# Design review: a minibinder for a DUF2225 protein

The target is a DUF2225 domain-containing protein from a Cloacimonadota bacterium, and the sequence used here may be just one domain of it. The site is almost entirely helical, with nonpolar side chains lying among lysines, glutamines and an arginine.

Target sequence: MAEEKPVIWKGEADCPLCQTKFNVENVWLNRVKFQEVYTDLAKKYESVNPMVYEIWVCPNCFYAAYKKEIFKDISDLNMSTFKQLEPVRKKLGSIYPKNNERTLDVGVLSFKLALVTLQSRKDVSAAKFASFFYRIAWVYRQQGDKDLEVKYMKLALQRYENAYEKEMEPQIGKMGETGLVYTMGELSRRTGDDKKAQEYFMKVITNKEMTGDPKYLKYCRDMLSGIKEGSAPNFWK

The starting design is a 73-residue minibinder that meets this surface with its first and third helices.

Starting sequence: MKKYLTKEEFIKLYFKLLNEFLSKINSGKYTKKEMEEYAEEILKILKKKISEEILSLFERRYVIFFILLDYIF

Modelled complex:
Amino acid sequence: MAEEKPVIWKGEADCPLCQTKFNVENVWLNRVKFQEVYTDLAKKYESVNPMVYEIWVCPNCFYAAYKKEIFKDISDLNMSTFKQLEPVRKKLGSIYPKNNERTLDVGVLSFKLALVTLQSRKDVSAAKFASFFYRIAWVYRQQGDKDLEVKYMKLALQRYENAYEKEMEPQIGKMGETGLVYTMGELSRRTGDDKKAQEYFMKVITNKEMTGDPKYLKYCRDMLSGIKEGSAPNFWK
Amino acid sequence: MKKYLTKEEFIKLYFKLLNEFLSKINSGKYTKKEMEEYAEEILKILKKKISEEILSLFERRYVIFFILLDYIF
């Protein structure tokens, strides 16, 4: 019988606002296993989902942000707004575990607390908010809660669309414009609007000047074909 | 003739309504359905008072009501 190495290891962090020391859990990413990649690019993890460890939460003041250097960087935090949101952080925090131990439910709460903190940061793209809603939707998928998955996908889609239509430089990371439009198409499909989804996929296919990873063009073509034939795939190879 | 709120006026009204919402939650006197109806009324009030320029700010800040409703009840 082979003994398996731990996927999770424990560390410690300091809150940059209240100096509270607290426990965090970290993931050995090279030990994480997943079976497939969904068409919306979520991974179908075998056991440990590393996303639910990405947000650090201070168990005292409930400041929450992506781990490590982002967590430490409070230079863009509007303290007046942050203080005005304290009652919200305390209400959500009242059920947050003091030991910071991560379950899927705690992971969802960590992203919700991070959304509250994000409202206090300056110059944040609507796309950044969308990405947090999308992560929450993916965790609800893993929990089998279809209604909450769809609800949070709609919240994500609305913010991605706002960013695409209104922002000069949406904060979309490495996916580029083609990735953003593909994502809006797939969110439209997964929230029940196949016509809107096809319009987004066609936008990628027909716009030769749209920038981004070539894989998104292939995804758009394959998904559009699958929708029209009644055989839309669930996973990308 | 009605004027749209400035950004500063919108933010003040938003936090006033948010604090009233939290007070109602904390009182324990209201059901989830009653709080859902109140959240929809807040949406109607704020949308009538803001321009397209402020709409994006509202949509981001309104998300807190959804978070509170889903999690608290």
């Amino acid at each position: 019988m082979a003994e398996e190495k731990p996927v999770i290891w424990k560390g410690e962090a300091d809150c940059p606002l209240c100096q509270t020391k607290f426990n965090v859990e970290n993931v050995w990413l090279n030990r994480v296993k997943f079976q497939e990649v969904y068409t919306d690019l979520a991974k179908k993890y075998e056991s440990v989902n590393p996303m639910v460890y990405e947000i650090w939460v201070c168990p005292n003041c409930f400041y929450a942000a992506y781990k490590k250097e982002i967590f430490k960087d409070i230079s863009d935090l509007n303290m007046s707004t942050f203080k005005q949101l304290e009652p919200v952080r305390k209400k959500l925090g009242s059920i947050y575990p003091k030991n910071n131990e991560r379950t899927l439910d705690v992971g969802v709460l960590s992203f919700k607390l991070a959304l509250v903190t994000l409202q206090s940061r300056k110059d944040v793209s609507a796309a950044k908010f969308a990405s947090f809603f999308y992560r929450i939707a993916w965790v609800y998928r893993q929990q089998g809660d279809k209604d909450l998955e769809v609800k949070y996908m709609k919240l994500a889609l609305q913010r991605y669309e706002n960013a695409y239509e209104k922002e000069m430089e949406p904060q979309i990371g490495k996916m580029g414009e083609t990735g953003l439009v593909y994502t809006m198409g797939e969110l439209s499909r997964r929230t029940g609007d196949d016509k809107k989804a096809q319009e987004y996929f066609m936008k990628v296919i027909t716009n030769k000047e749209m920038t981004g990873d070539p894989k998104y063009l292939k995804y758009c073509r394959d998904m559009l074909s699958g929708i029209k034939e009644g055989s839309a795939p669930n996973f990308w190879k | 003739m009605k004027k749209y709120l400035t950004k500063e006026e919108f933010i003040k009204l938003y936090f006033k309504l948010l604090n009233e919402f939290l007070s109602k939650i904390n009182s324990g006197k209201y059901t989830k359905k009653e709080m859902e109806e109140y959240a929809e009324e807040i949406l109607k009030i704020l949308k009538k008072k803001i321009s397209e320029e402020i709409l994006s700010l509202f949509e981001r800040r309104y998300v807190i009501f959804f978070i509170l409703l889903d999690y608290i009840f």

All structures and outcomes here are computed, and none has been measured in an experiment. Each mutant is made from the best design so far and compared with it.

## 1. Leucine 22 to valine and valine 63 to threonine

Together these changes are predicted to diminish binding. In the binder's first helix, Leu22 rests on target Pro87, which the shorter valine only grazes. In the third helix, Thr63 keeps valine's contact with target Phe133 and adds a hydrogen bond to target Gln119. The shortened reach or the hydroxyl beside an aromatic ring could be responsible, and the pair is dropped.

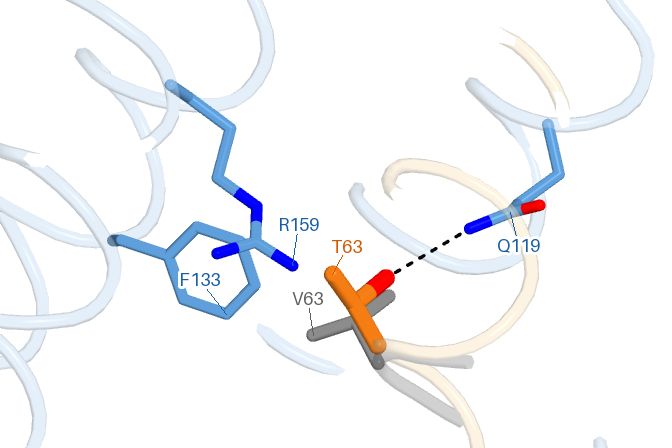
Valine 63 to threonine near target Gln119, Phe133 and Arg159, with the old side chain in gray, the new one in orange and target residues in blue. Here and below, any dashes link polar atoms that lie close in one sampled model; some don't hold up in repeat predictions, and the text doesn't count them.

## 2. Glutamate 59 to aspartate

Predicted binding is essentially unchanged. Binder residue 59, in the third helix, hydrogen bonds to target Arg159 through its backbone, so it makes sense that a shorter acid preserves the link. Binder Arg61 picks up a hydrogen bond to target Gln119 with no evident benefit. Glutamate stays.

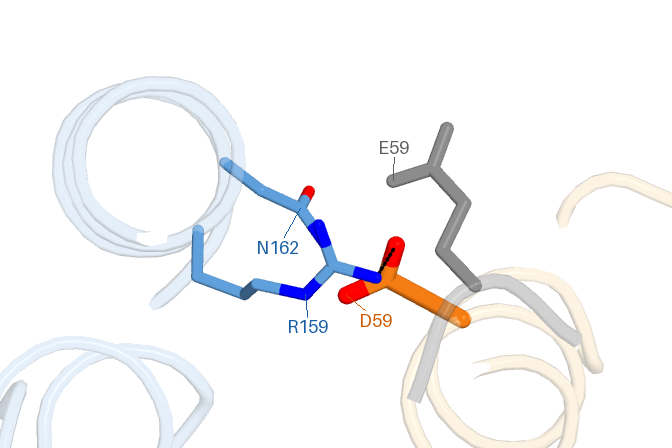
Glutamate 59 to aspartate, shown with target Arg159 and Asn162.

## 3. Asparagine 19 to phenylalanine and isoleucine 64 to valine

The result is a predicted loss. Phe19, in the binder's first helix, lies against target Pro87, which asparagine hardly reached. In the third helix, Ile64 spans target Val88 and Gln119, whereas valine retains only Val88. Removing a methyl group may leave that space underfilled, though the two effects cannot be separated. Neither change is kept.

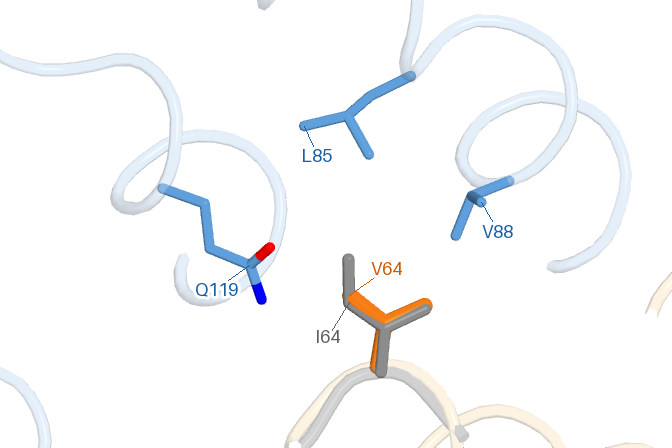
Isoleucine 64 to valine among target Leu85, Val88 and Gln119.

## 4. Isoleucine 64 to tyrosine

This single change is predicted to diminish binding. The tyrosine reaches target Leu85 and Val116 and hydrogen bonds to target Gln119, but gives up target Val88. Binder Arg60 also loses its backbone hydrogen bond to Gln119. New contacts do not guarantee a better fit: the space seems to suit isoleucine's size and shape more than a large ring, and Ile64 remains.

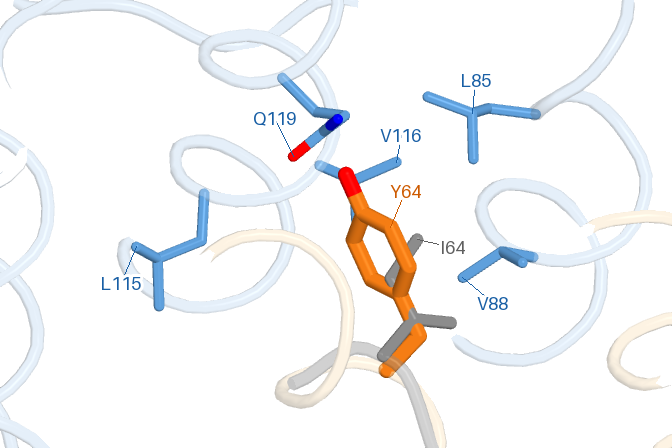
Isoleucine 64 to tyrosine, surrounded by target Leu85, Val88, Leu115, Val116 and Gln119.

## 5. Valine 63 to aspartate and isoleucine 67 to valine

A predicted loss follows from these two third-helix changes. Asp63 forms a salt bridge with target Arg159, but places a charge against target Phe133 and Leu155, where shedding water is probably costly. Val67 keeps target Lys112 while losing isoleucine's contacts with target Leu92 and Leu115. Binder Arg60 also loses its hydrogen bond to the backbone of target Val124. Either change could outweigh the salt bridge, and both are discarded.

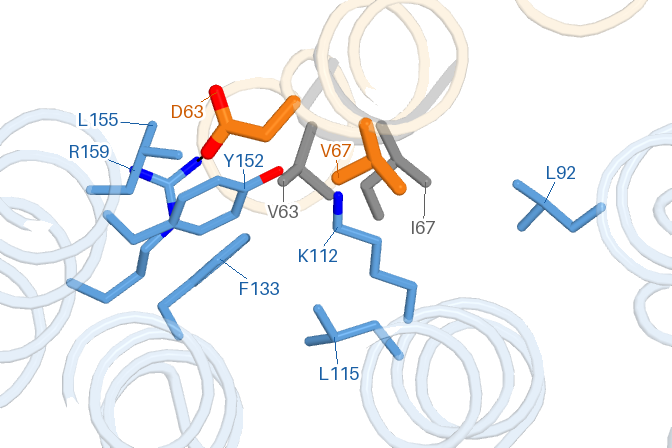
Valine 63 to aspartate and isoleucine 67 to valine, with target Leu92, Lys112, Leu115, Phe133, Leu155 and Arg159.

## 6. Tyrosine 14 to glutamate and tyrosine 71 to leucine

Here the predicted loss is large. Tyr14, in the binder's first helix, only brushes target Gln119, and glutamate makes no lasting contact. Near the end of the third helix, Leu71 holds target Leu92 and Ile95 and gains Lys91, but misses Leu109 and Lys112, which tyrosine reached. Binder Leu68 comes away from Lys91 as well. Lost reach at 71 may matter, as may a role for Tyr14 in the binder's own fold. Both tyrosines stay.

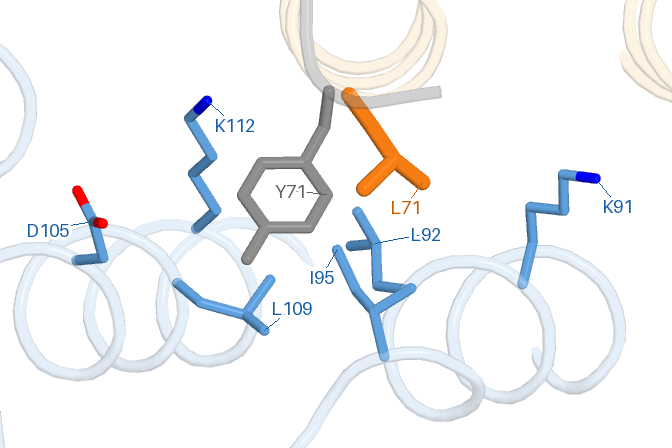
Tyrosine 71 to leucine beside target Lys91, Leu92, Ile95, Leu109 and Lys112.

## 7. Arginine 61 to glutamine

This mutant is level with the best design so far in predicted binding. Arg61, in the binder's third helix, skims target Thr81 and Gln119. Glutamine hydrogen bonds to Gln119 through both side chain and backbone, while binder Arg60 loses its own backbone bond to that residue. The exchange appears to be even, and it is not adopted.

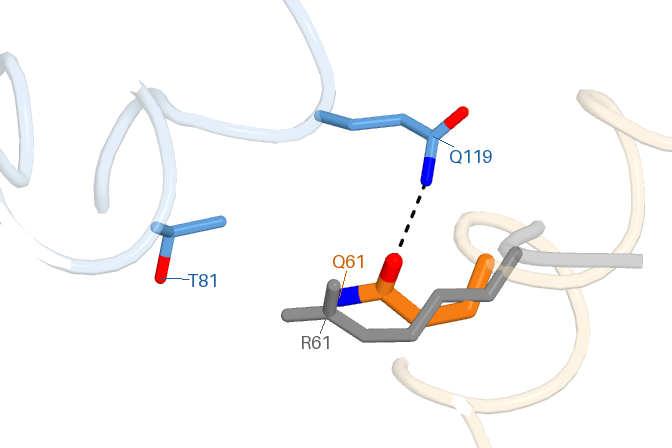
Arginine 61 to glutamine near target Thr81 and Gln119.

## 8. Serine 56 to aspartate and arginine 61 to methionine

The pair is predicted to boost binding. In the binder's third helix, residue 56 trades serine's hydrogen bond to target Asn162 for a salt bridge with target Arg159, while Met61 has only a glancing contact with target Gln119. Binder Glu59 now hydrogen bonds to target Gln158 and meets Arg159 with its charge instead of its backbone. Binder Val63 gains target Leu155, although Arg60 lets go of the target Val124 backbone.

Setting acids beside Arg159 is a plausible source of the gain, but neither change is tested alone. Both are carried forward in what is now the best design so far.

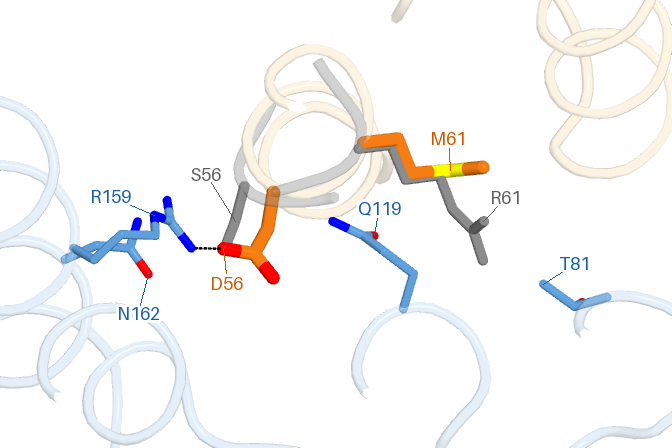
Serine 56 to aspartate and arginine 61 to methionine, with target Thr81, Gln119, Arg159 and Asn162.

## 9. Arginine 60 to phenylalanine

This change is predicted to diminish binding sharply. Arg60, in the binder's third helix, lies against target Phe129 while hydrogen bonding with target Gln119, including its backbone. Phenylalanine touches both residues but makes no such bonds, and binder Ile64 slips off target Val116. A new salt bridge from binder Asp56 to target Lys166 does not compensate. The position seems to need arginine's combination of a long stem and a flat, hydrogen-bonding tip, so Arg60 is retained.

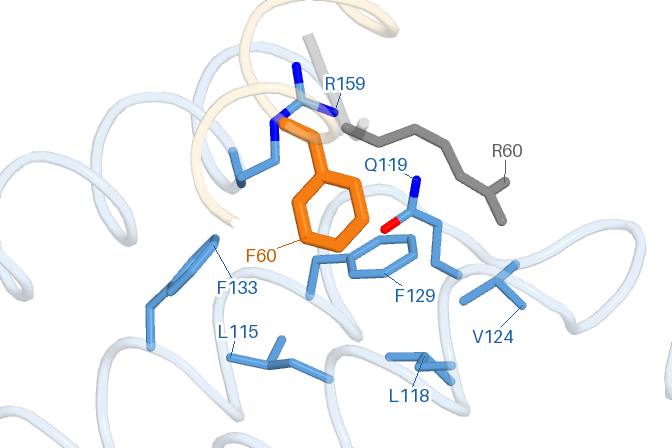
Arginine 60 to phenylalanine, with target residues including Gln119, Val124, Phe129 and Phe133.

## 10. Phenylalanine 15 to histidine and leucine 18 to tyrosine

These first-helix changes bring a large predicted loss. Binder Phe15 covers target Gln84 and Leu85, but the smaller, more polar histidine keeps only Gln84. Tyr18 meets target Val88 as leucine did, with added bulk. Elsewhere the binder gains polar links to target Lys112 and Lys151 and loses contacts with target Val116 and Lys91. Poorer nonpolar fit is a likely cause, with each change's share unknown, and neither is kept.

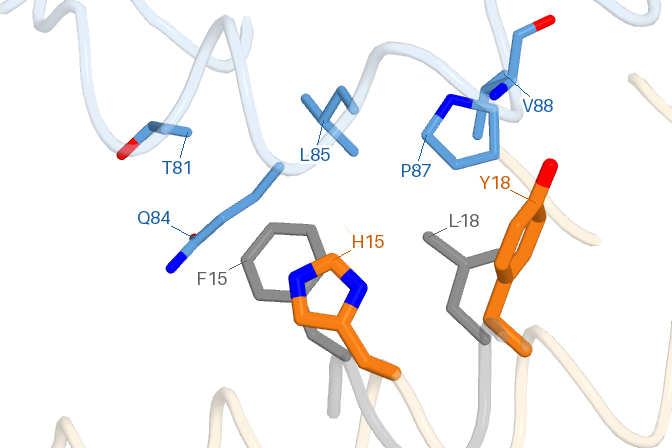
Phenylalanine 15 to histidine and leucine 18 to tyrosine, facing target Gln84, Leu85, Pro87 and Val88.

## 11. Methionine 61 to glutamate

The outcome is a predicted loss. Both side chains make only slight contact with target Gln119, so the visible differences lie elsewhere. Binder Asp56 and Glu59 lose their salt bridges with target Arg159, and hydrogen bonds like those of the starting design return. Another acid on this helix may shift how it sits, though the local contacts do not show why. Met61 stays.

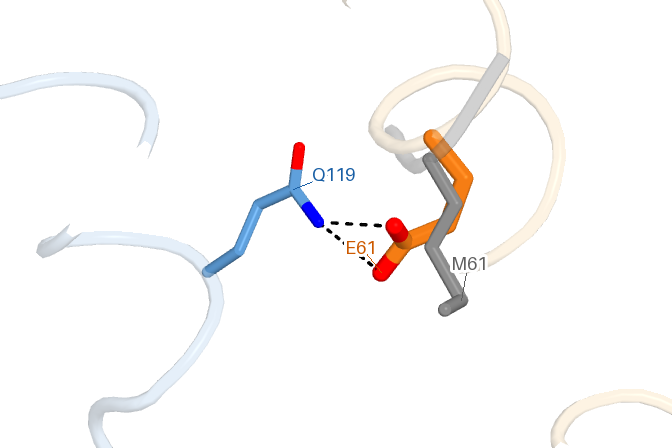
Methionine 61 to glutamate next to target Gln119.

## 12. Arginine 60 to lysine and isoleucine 64 to tyrosine

In combination, these are predicted to diminish binding. Binder Lys60 still lies on target Phe129, but loses the hydrogen bonds with target Gln119 and brings its positive charge close to target Arg159. Tyr64 hydrogen bonds to Gln119 and the backbone of target Leu115, yet again leaves target Val88. Binder Ile67 shifts from Leu115 to target Tyr152. Since Tyr64 alone gave a predicted loss earlier, lysine's share is uncertain. Both changes are set aside.

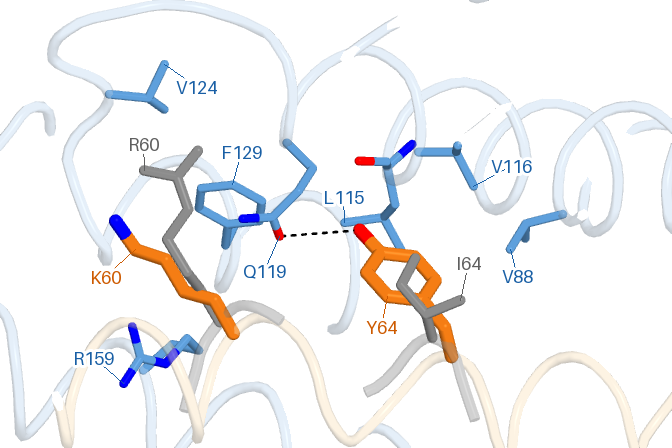
Arginine 60 to lysine and isoleucine 64 to tyrosine, with target Val88, Leu115, Val116, Gln119, Phe129 and Arg159.

## 13. Tyrosine 71 to lysine

Predicted binding holds about steady. Binder Lys71 preserves tyrosine's contacts with target Leu92, Ile95 and Leu109 and also reaches target Lys112, while binder Ile72 gains Leu92. Lysine's long hydrocarbon stem can apparently stand in for the ring. Reach may therefore matter more than aromatic character, which is consistent with the shorter leucine missing Leu109. With no clear gain, Tyr71 is kept.

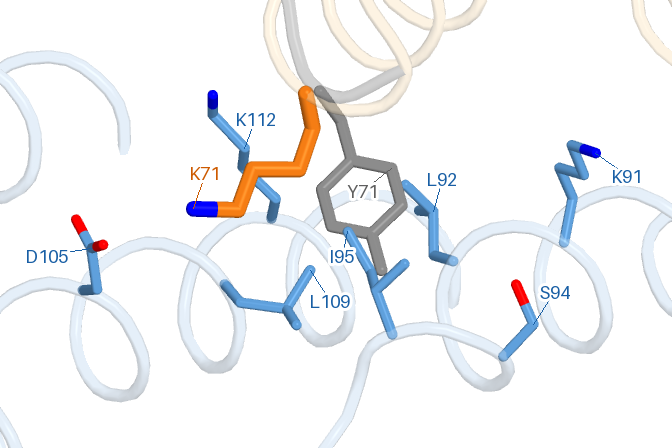
Tyrosine 71 to lysine among target Leu92, Ile95, Leu109 and Lys112.

## 14. Isoleucine 11 to threonine and phenylalanine 15 to asparagine

This mutant shows a large predicted loss. Residue 11, in the binder's first helix, is at the fringe of target Gln84 with either side chain. Asn15 loses target Leu85 and scarcely meets Gln84. As with histidine, a polar replacement for Phe15 uncovers Leu85, which suggests the ring matters, although both mutants carry a second change. The pair is dropped.

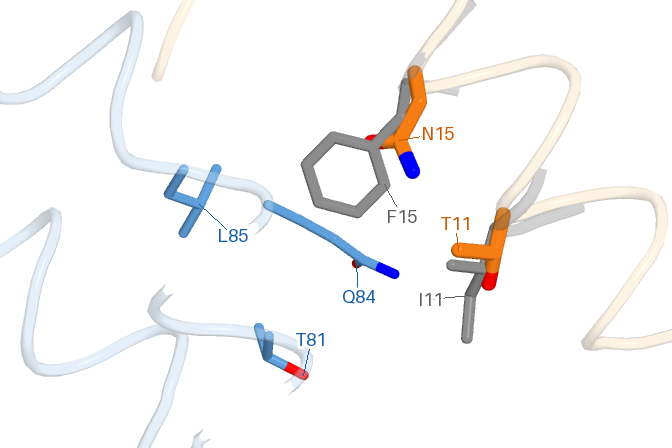
Isoleucine 11 to threonine and phenylalanine 15 to asparagine, near target Thr81, Gln84 and Leu85.

## 15. Isoleucine 11 to leucine

The change is neutral for predicted binding. Binder Ile11 has only a faint contact with target Gln84, and leucine has no consistent one. That contact appears dispensable, which points further toward Phe15 in the previous mutant, though leucine does not test threonine's polarity. Isoleucine remains.

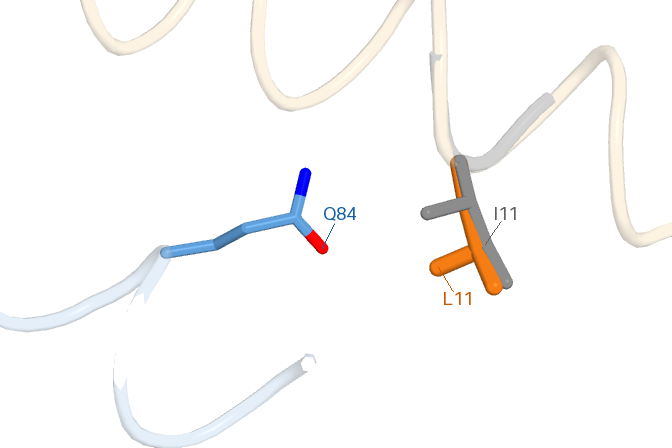
Isoleucine 11 to leucine beside target Gln84.

## 16. Arginine 60 to tyrosine and leucine 68 to glutamate

The two changes are predicted to diminish binding greatly. The modelled complex is too uncertain for the new contacts to be read. Beforehand, binder Arg60 engages target Gln119 and Phe129, and Leu68, further along the third helix, sits against target Val88, Lys91 and Leu92. A ring at 60 has already fared poorly, and an acid may be ill suited to the largely nonpolar surroundings of 68. Neither change is taken up.

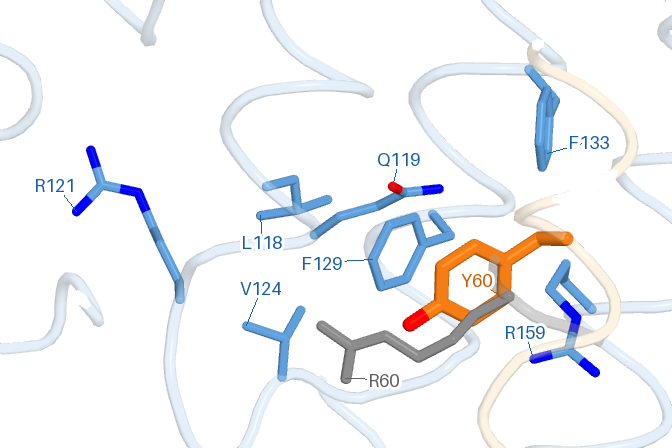
Arginine 60 to tyrosine in an uncertain placement, with target residues including Gln119, Val124, Phe129 and Arg159.

## 17. Isoleucine 25 to methionine

This change yields a predicted gain. Ile25, in the binder's first helix, falls just short of a firm contact with target Lys91, whereas the longer, flexible methionine settles against it, probably along its hydrocarbon stem. Binder Leu68 and Ile72 release Lys91, and the third helix gains polar links: binder Asp70 forms a salt bridge and Tyr71 a hydrogen bond with target Lys112, and the Phe66 backbone bonds to target Lys151.

Those same links appeared in mutant 10, so they are unlikely to be sufficient by themselves. Met25 is carried forward into the best design so far.

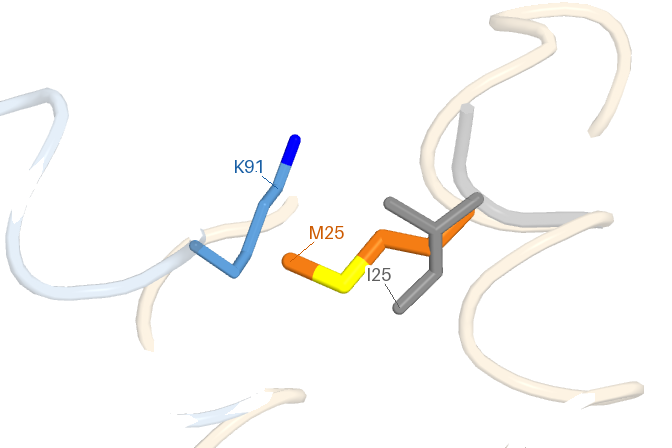
Isoleucine 25 to methionine alongside target Lys91.

## 18. Leucine 18 to phenylalanine

The change is predicted to diminish binding. Binder Phe18 contacts target Val88 just as leucine does, but binder Ile64 loses target Val116. The same contact disappeared in the mutant containing Tyr18, so a ring here may nudge the third helix out of place. Leu18 is retained.

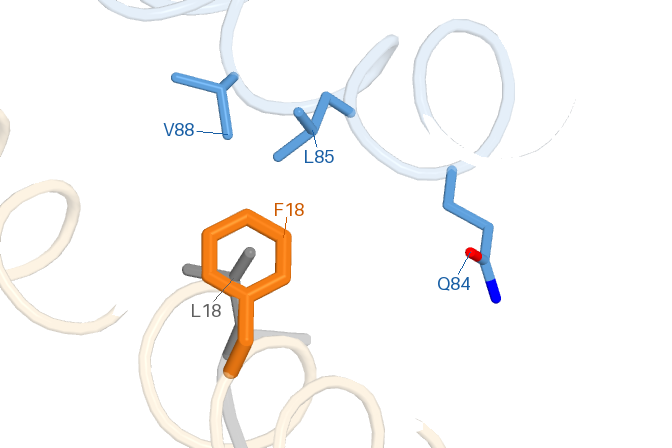
Leucine 18 to phenylalanine, with target Gln84, Leu85 and Val88.

## The final design and what the target wants

The best design overall is mutant 17, which combines isoleucine 25 to methionine, serine 56 to aspartate and arginine 61 to methionine. It shows a large predicted gain over the start, and its interface is modelled with confidence.

Final sequence: MKKYLTKEEFIKLYFKLLNEFLSKMNSGKYTKKEMEEYAEEILKILKKKISEEILDLFERMYVIFFILLDYIF

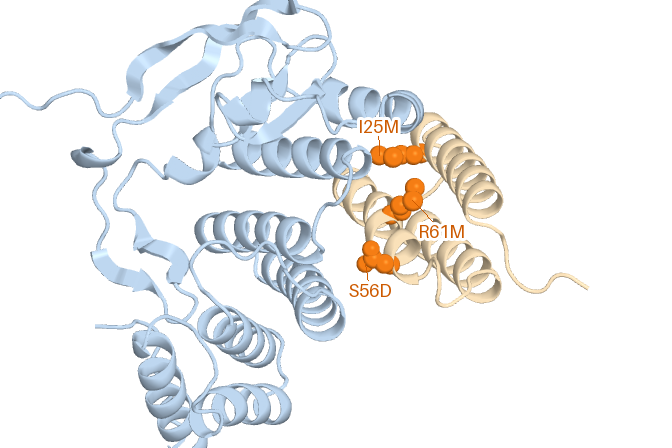
The final complex, with the target in pale blue, the binder in pale orange and the side chains that differ from the start as orange spheres.

The predictions favor a closely fitted nonpolar center. On the binder's first helix, that means phenylalanine at 15 over target Gln84 and Leu85, leucine at 18 on Val88, leucine at 22 on Pro87 and methionine at 25 along Lys91. On the third, it means valine at 63 against target Phe133 and Leu155, isoleucine at 64 between Val88, Val116 and Gln119, and isoleucine at 67 and leucine at 68 around Leu92. The evidence for 15, 22, 63, 67 and 68 comes only from paired changes.

Around that center, the predictions favor arginine at binder position 60 for target Gln119 and Phe129, and acids at 56 and 59 facing target Arg159. Binder Asp70 pairs with target Lys112 and Lys151, though it is never varied. Position 71 accepts tyrosine or lysine, both long enough to extend across target Leu92 and Ile95, and position 11 accepts isoleucine or leucine.

The predictions argue against rings at binder positions 18, 60 and 64, an acid at 61 and, less certainly, shorter or more polar side chains in the center. An extra hydrogen bond or salt bridge is not expected to make up for a poorer fit there.